# Side-chain replacements in a minibinder against a Parcubacteria killer protein

The starting design is a helical minibinder of 92 residues that rests its second and third helices, and the loop between them, against the plasmid maintenance system killer protein of the Parcubacteria group. All structures and outcomes here are computed predictions, not measurements.

Target sequence: MEISFKNEKLKKLCEDYHDLSREYGNKQAEKIMQRIRELQAFENLYDASKLPQLKLHPLKGNYSGCFAVNLIQPYRMIFEPLNGAVADYTTITKIKIIEPRTDYH

Starting binder: MKEEQKEQILEIFKEIKKIDKDNAKSFLKGYPVIKKLPKDLWIDVFEEALKEVQKKNKKFDKEESKKIFKSMLESLSDEEIDEIFKEIAKEL

Here is the predicted structure of the unmutated complex.
């Protein structure tokens, strides 16, 4: 999928392992970069929904319209779709990362 | 060589099934989309599953299992790997 970021600061953070590791620690940084590579390699959100380790699920409340995937517990990565319809994950091919790591449940 | 690697991988999945049956089944179910990933990511996805298995049984040799899986990816064709996973699905 096409991956963008909430802002340029977040994009630069996620593109540099050393900065990402300084912010979140080595293990979470490795997992964040793994998740981004996985999401980039998948053609659409439906493919991502079939990788069990991601635990892809829609969010409610303040993040309504967003999705979460697992990092190292208890942390999640949050992103929003930029195209397609949430009723059909095969139509979602562009996403924006909102939170590279958060403890939202 | 293929048969030895097939037996090693089969033994790993049998051991995983004994420790964490749902983990073994979930990985096999996910194999069709795992195939769409770059091969270095297959190793990362497999290691993630192995870490969960090791949490349930500390004596499980995660590093040896990862090494054997990596050797399979480096040595075998995509068709040979598919054949191995078809056989694992029959044995589980």
């Amino acid at each position: 999928m096409e991956i963008s970021f909430k802002n340029e600061k977040l994009k630069k953070l996620c593109e540099d392992y050393h900065d990402l590791s300084r912010e979140y620690g080595n293990k979470q940084a490795e997992k964040i970069m793994q998740r981004i590579r996985e999401l980039q390699a998948f053609e659409n959100l439906y493919d991502a929904s079939k990788l069990p380790q991601l635990k892809l699920h829609p969010l409610k409340g303040n993040y309504s319209g967003c999705f979460a995937v697992n990092l190292i517990q208890p942390y999640r990565m949050i992103f929003e779709p930029l195209n397609g319809a949430v009723a059909d994950y095969t139509t979602i091919t562009k996403i924006k990362i909102i939170e590279p790591r958060t403890d939202y449940h | 060589m293929k048969e030895e690697q097939k037996e090693q991988i089969l033994e790993i999945f049998k051991e995983i099934k004994k420790i964490d049956k749902d983990n073994a089944k979930s990985f096999l179910k996910g194999y069709p989309v795992i195939k769409k990933l770059p091969k270095d990511l297959w190793i990362d996805v497999f290691e993630e599953a192995l870490k969960e298995v090791q949490k349930k049984n500390k004596k499980f040799d995660k590093e040896e299992s990862k090494k054997i899986f990596k050797s399979m990816l480096e040595s075998l064709s995509d068709e040979e790997i598919d054949e191995i996973f078809k056989e694992i699905a029959k044995e589980l």

On binder helix 2, Ser26, Val33 and Ile34 cover a patch around target Leu51 and Pro52, while Lys36 pairs with target Asp47. The binder's loop residue Leu37 lies against target Glu38 and Phe42. On binder helix 3, Asp40 forms a salt bridge with target Arg37, and Glu48 does so with target Lys31 and Arg35.

## 1. E63K

The replacement E63K, in helix 4, ranks about level in silico with the starting design, which remains the running best. Neither side chain contacts the target steadily, which probably explains why the charge reversal matters little.

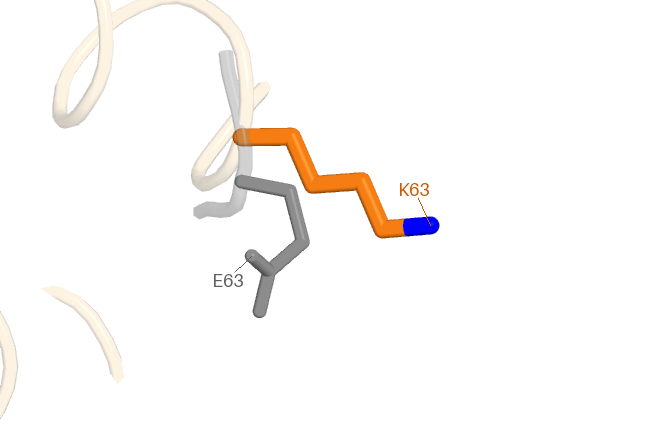
E63K, with the old side chain gray and the new one orange; target residues, blue in close-ups, are too distant to appear here. Each close-up shows one of several predicted models, with close polar atoms joined by dashes; the text counts only contacts that most of the models share.

## 2. A49L

A49L, in helix 3, makes no appreciable computed difference and is not kept. Alanine only grazes target Gln53, and the larger leucine finds no lasting partner.

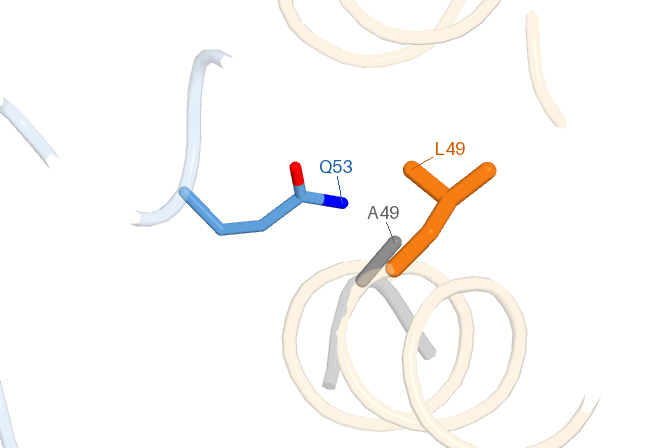
A49L beside target Gln53.

## 3. K36R, D40N, E48K

Together, K36R, D40N and E48K are strongly disfavored by the calculation. No reliable binding pose emerges. The original residues all form salt bridges, to target Asp47, Arg37 and the Lys31/Arg35 pair respectively. Removing one negative charge and reversing another plausibly spoils the match to the basic target helix, although no single replacement can be blamed.

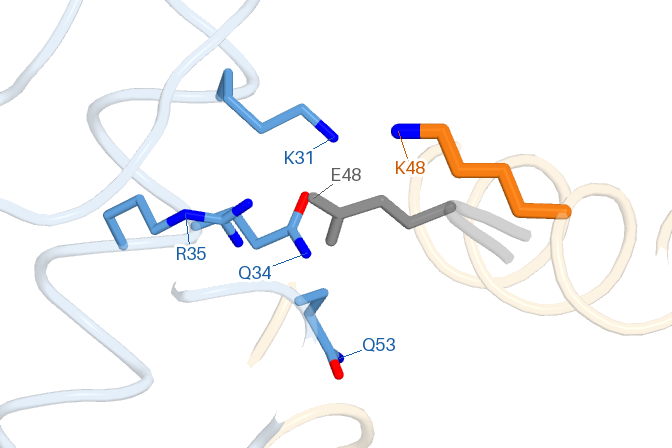
E48K with target Lys31, Gln34, Arg35 and Gln53.

## 4. P38N

With P38N in the loop, the design underperforms in silico by a wide margin. The binder can no longer be placed with confidence. Proline's light contact with target Arg37 and Ala41 does not explain so large a loss; its rigid ring may instead hold the loop in shape.

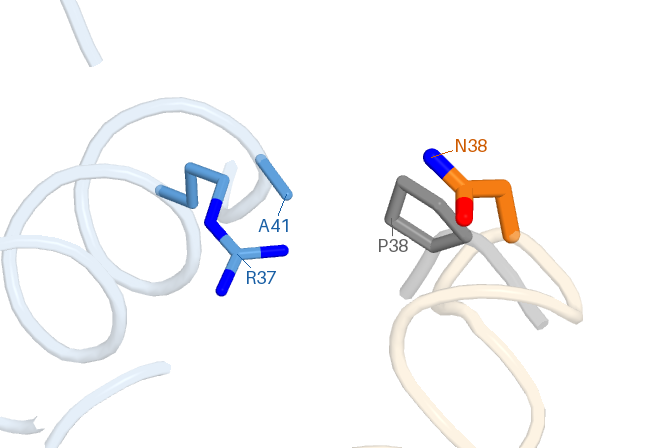
P38N near target Arg37 and Ala41.

## 5. L37S

L37S, at the neighboring loop position, is heavily disfavored by the calculation. Leucine nestles against target Glu38 and Phe42, whereas serine leaves the pose uncertain. A small polar group is presumably a poor cover for the aromatic ring.

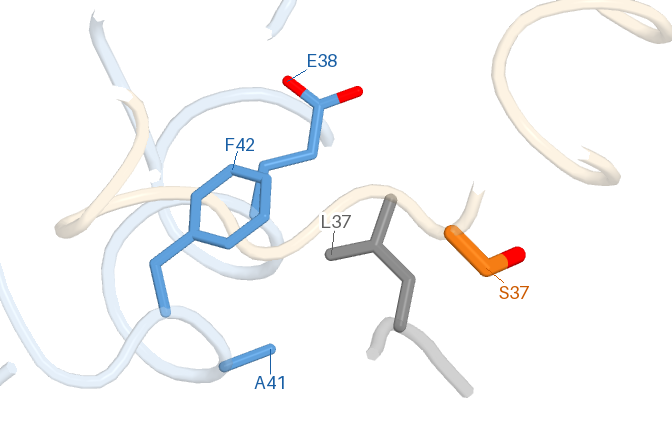
L37S, laid onto the earlier design's pose, with target Glu38, Ala41 and Phe42.

## 6. L37V

L37V greatly underperforms the running best in silico. Valine still meets target Phe42 but loses the packing against target Glu38. Hydrophobicity alone thus seems insufficient, and the site appears to need leucine's longer reach.

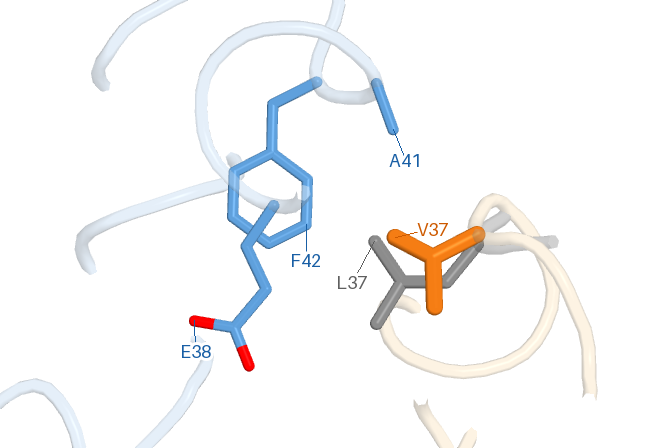
L37V with target Glu38, Ala41 and Phe42.

## 7. S26K, G30S, D44L

The design combining S26K, G30S and D44L outperforms the start in silico and becomes the running best. On binder helix 2, Lys26 keeps the contact with target Pro52, and Ser30 now rests on that ring, which glycine only brushed. On helix 3, Leu44 lies against target Gln34, as aspartate did.

Elsewhere, binder Val45 gains a backbone hydrogen bond to target Gln53, while binder Val33 loses its packing on target Leu51. Fuller coverage of the proline or one less charge at a packing site could help, but their effects are not separated.

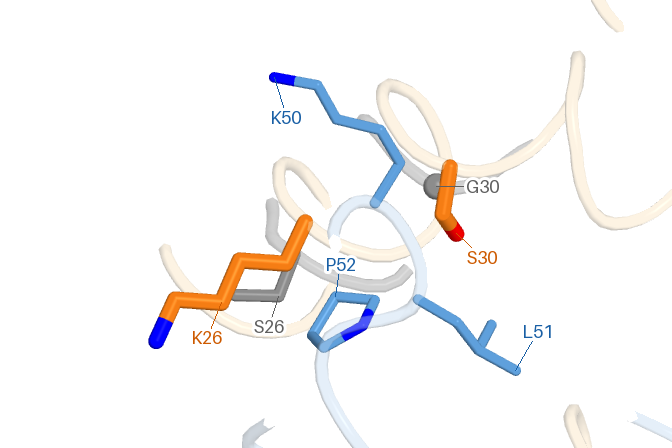
G30S and S26K with target Lys50, Leu51 and Pro52.

## 8. K36N, L37M, D40A, V45R

K36N, L37M, D40A and V45R, taken together, are sharply disfavored by the calculation. The model offers no dependable pose. Binder positions 36 and 40 lose the charges that paired with target Glu43 and Asp47 and with target Arg37, respectively. The loop leucine becomes a flexible methionine, and a bulky arginine replaces the valine beside target Leu51. Any of these could contribute.

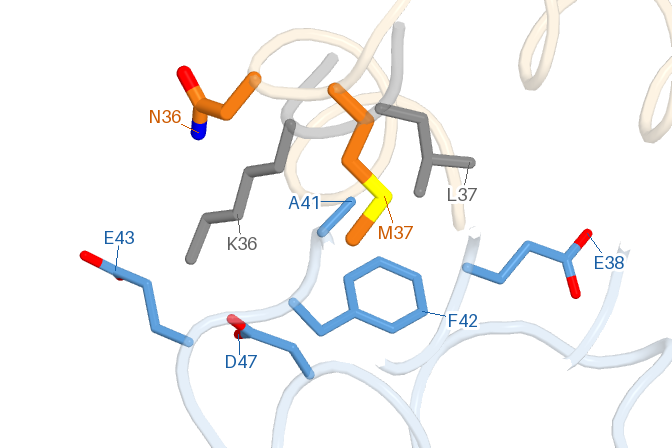
L37M and K36N, laid onto the earlier design's pose, with target Glu38, Ala41, Phe42, Glu43 and Asp47.

## 9. E48D

E48D, in helix 3, performs about like the running best in silico and is not adopted. The shorter acid keeps the salt bridges to target Lys31 and Arg35 and the hydrogen bond to target Gln34, and stays near the like charge of target Glu38. Binder Val45 loses its backbone hydrogen bond and binder Lys51 approaches target Lys31, with no evident net cost.

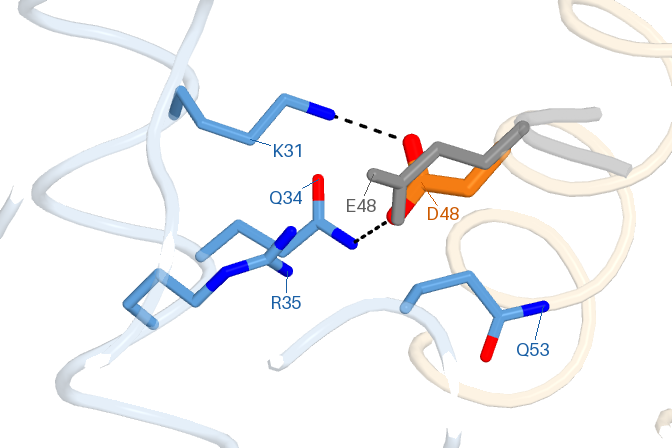
E48D with target Lys31, Gln34, Arg35 and Gln53.

## 10. V33I, L41I, L44I, E48M

The design carrying V33I, L41I, L44I and E48M underperforms severely in silico. Its placement on the target is unresolved. The isoleucines reshape side chains that lay against target Asp47 and Lys50, Arg37 and Glu38, and Gln34, respectively. Methionine removes the acid facing target Lys31 and Arg35, a plausible cause that this design does not isolate.

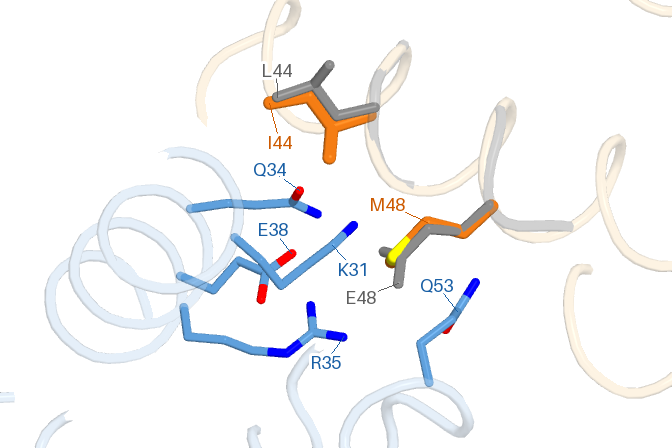
E48M and L44I, laid onto the earlier design's pose, with target Lys31, Gln34, Arg35, Glu38 and Gln53.

## 11. I9L, I16L, S30G, A49E

The combination of I9L, I16L, S30G and A49E is disfavored by the calculation. The two helix 1 positions have no stable target contact, and binder position 49 only skims target Gln53 either way. Glycine gives up serine's packing on target Pro52, and binder Val45 loses its backbone hydrogen bond. These losses may matter, though changes within the binder's own fold could too.

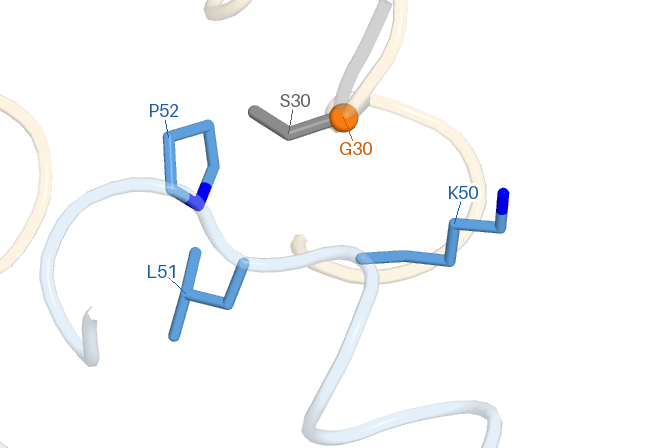
S30G with target Lys50, Leu51 and Pro52.

## 12. L37F

L37F underperforms in silico, leaving design 7 as the running best. The ring keeps the loop's contacts with target Glu38 and Phe42 and adds target Ala41, while binder Val33 also reaches target Phe42. However, binder Ser30 loses its packing on target Pro52, and binder Lys36 loses both packing and salt bridge with target Asp47. The extra bulk seems to shift helix 2.

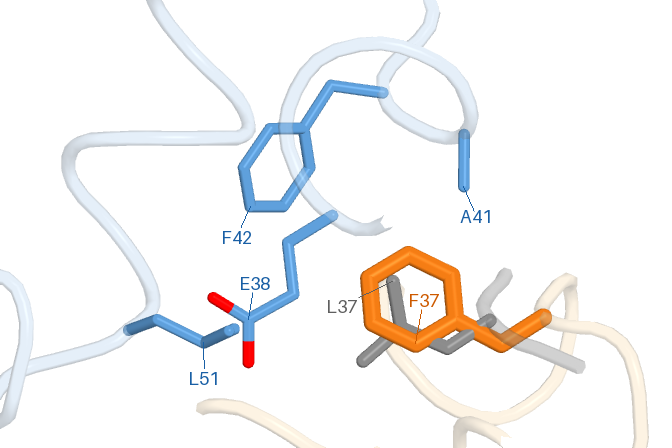
L37F with target Glu38, Ala41, Phe42 and Leu51.

## 13. N23L, K29A, E48D, E91K

N23L, K29A, E48D and E91K are jointly favored by the calculation, and all pass into the running best. Binder Leu23 (helix 2) and Lys91 (helix 5) have no persistent target contact, Ala29 just reaches target Lys50, and Asp48 keeps glutamate's partners.

New packing joins binder Val33, Lys36 and Glu52 to target Phe42, Glu43 and Gln53, respectively, while binder Ser30 and Leu41 ease away from target Pro52 and Glu38. Since E48D alone is neutral, the gain probably involves the other replacements, but the contacts do not show which.

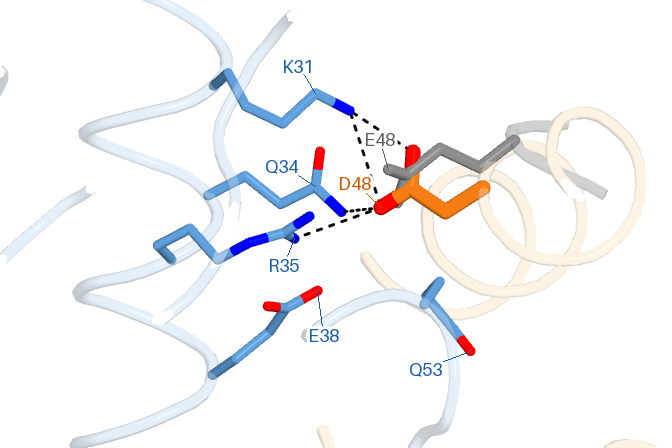
E48D with target Lys31, Gln34, Arg35, Glu38 and Gln53.

## 14. S30Q, V33K, P38V

With S30Q, V33K and P38V, the design greatly underperforms in silico. No trustworthy pose is found. Binder Val33 sits among target Phe42, Asp47, Lys50 and Leu51, where a long, charged lysine may fit poorly. Glutamine adds bulk near target Pro52, and the loop loses its proline, so several causes are possible.

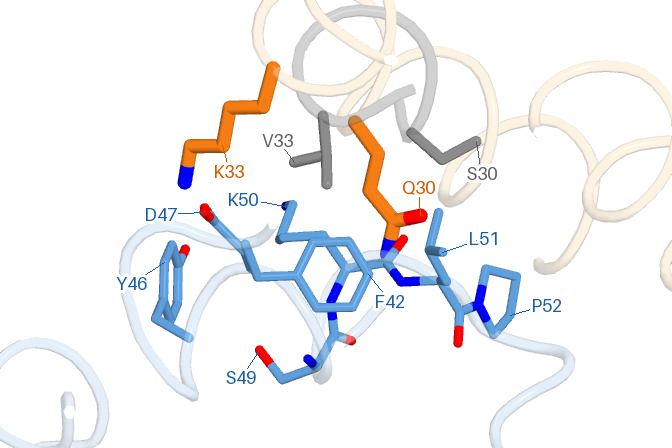
V33K and S30Q, laid onto the earlier design's pose, with target Phe42, Tyr46, Asp47, Ser49, Lys50, Leu51 and Pro52.

## 15. V45T

V45T, in helix 3, outperforms design 13 in silico and is carried forward. Threonine resembles valine in shape but carries a hydroxyl. It trades packing on target Leu51 for a hydrogen bond to target Glu38 and keeps the backbone bond to target Gln53. Giving that acid a polar partner likely accounts for the gain.

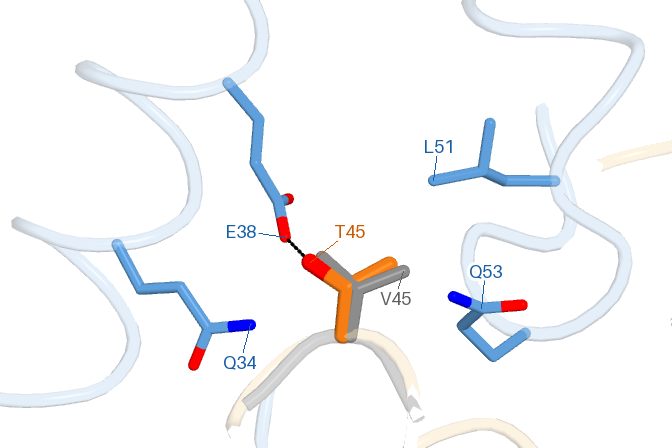
V45T with target Gln34, Glu38, Leu51 and Gln53.

## 16. L23N, K35R, D48E, K55E

The set L23N, K35R, D48E and K55E is disfavored by the calculation and is not retained. In the running best, binder Leu23 has settled against target Pro52, a contact that asparagine lacks. Binder position 35 has no regular partner, position 48 keeps its contacts, and position 55 loses a faint touch on target Gln73.

Binder Val33 also loses packing on target Phe42 and Leu51, although binder Ser30 and Ile34 gain it on target Pro52 and Leu51. Poorer nonpolar coverage may be responsible, but no one replacement is singled out.

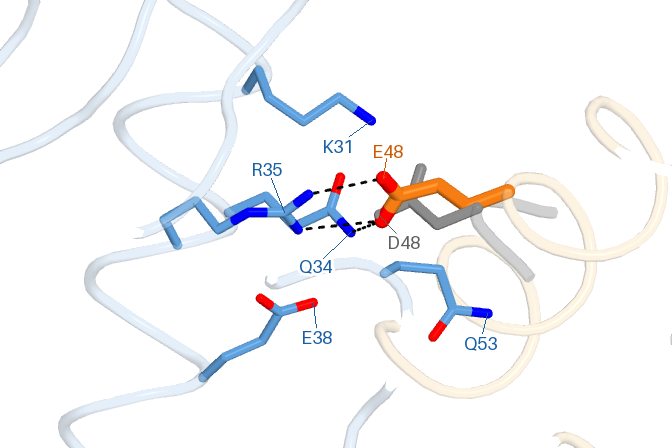
D48E with target Lys31, Gln34, Arg35, Glu38 and Gln53.

## What the target wants from a binder

Design 15 is the best overall. It carries N23L, S26K, K29A, G30S, D44L, V45T, E48D and E91K, far outperforms the start in silico, and has a confidently predicted interface.

Final binder: MKEEQKEQILEIFKEIKKIDKDLAKKFLASYPVIKKLPKDLWILTFEDALKEVQKKNKKFDKEESKKIFKSMLESLSDEEIDEIFKEIAKKL

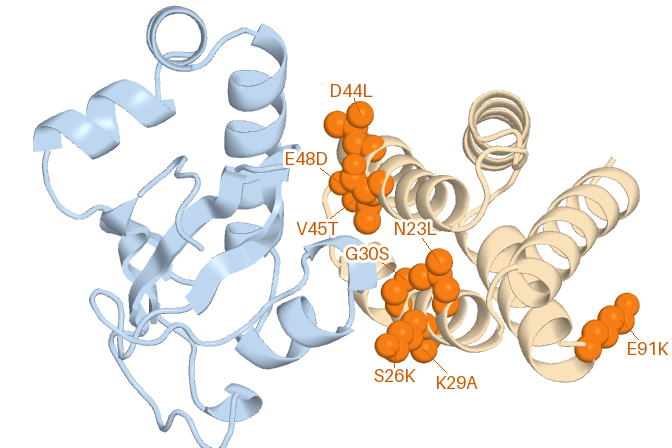
The final complex, with the target pale blue, the binder pale orange and side chains that differ from the start as orange spheres.

The predictions favor a binder loop with Leu37 against target Glu38 and Phe42, followed by Pro38, and a threonine at binder position 45 that hydrogen-bonds to target Glu38. Single replacements support these choices, and they show that either acid serves at binder position 48, opposite target Lys31 and Arg35.

Less directly, combined replacements favor binder Lys36 facing target Glu43 and Asp47, binder Asp40 facing target Arg37, and a compact, nonpolar binder Val33 beside target Phe42 and Leu51. The best design also sets Leu23 and Lys26 on target Pro52 and Leu44 on target Gln34.

The calculations argue against shorter or aromatic side chains at binder position 37, against replacing the loop proline, and against combinations that remove the complementary charges or put a charge at binder position 33.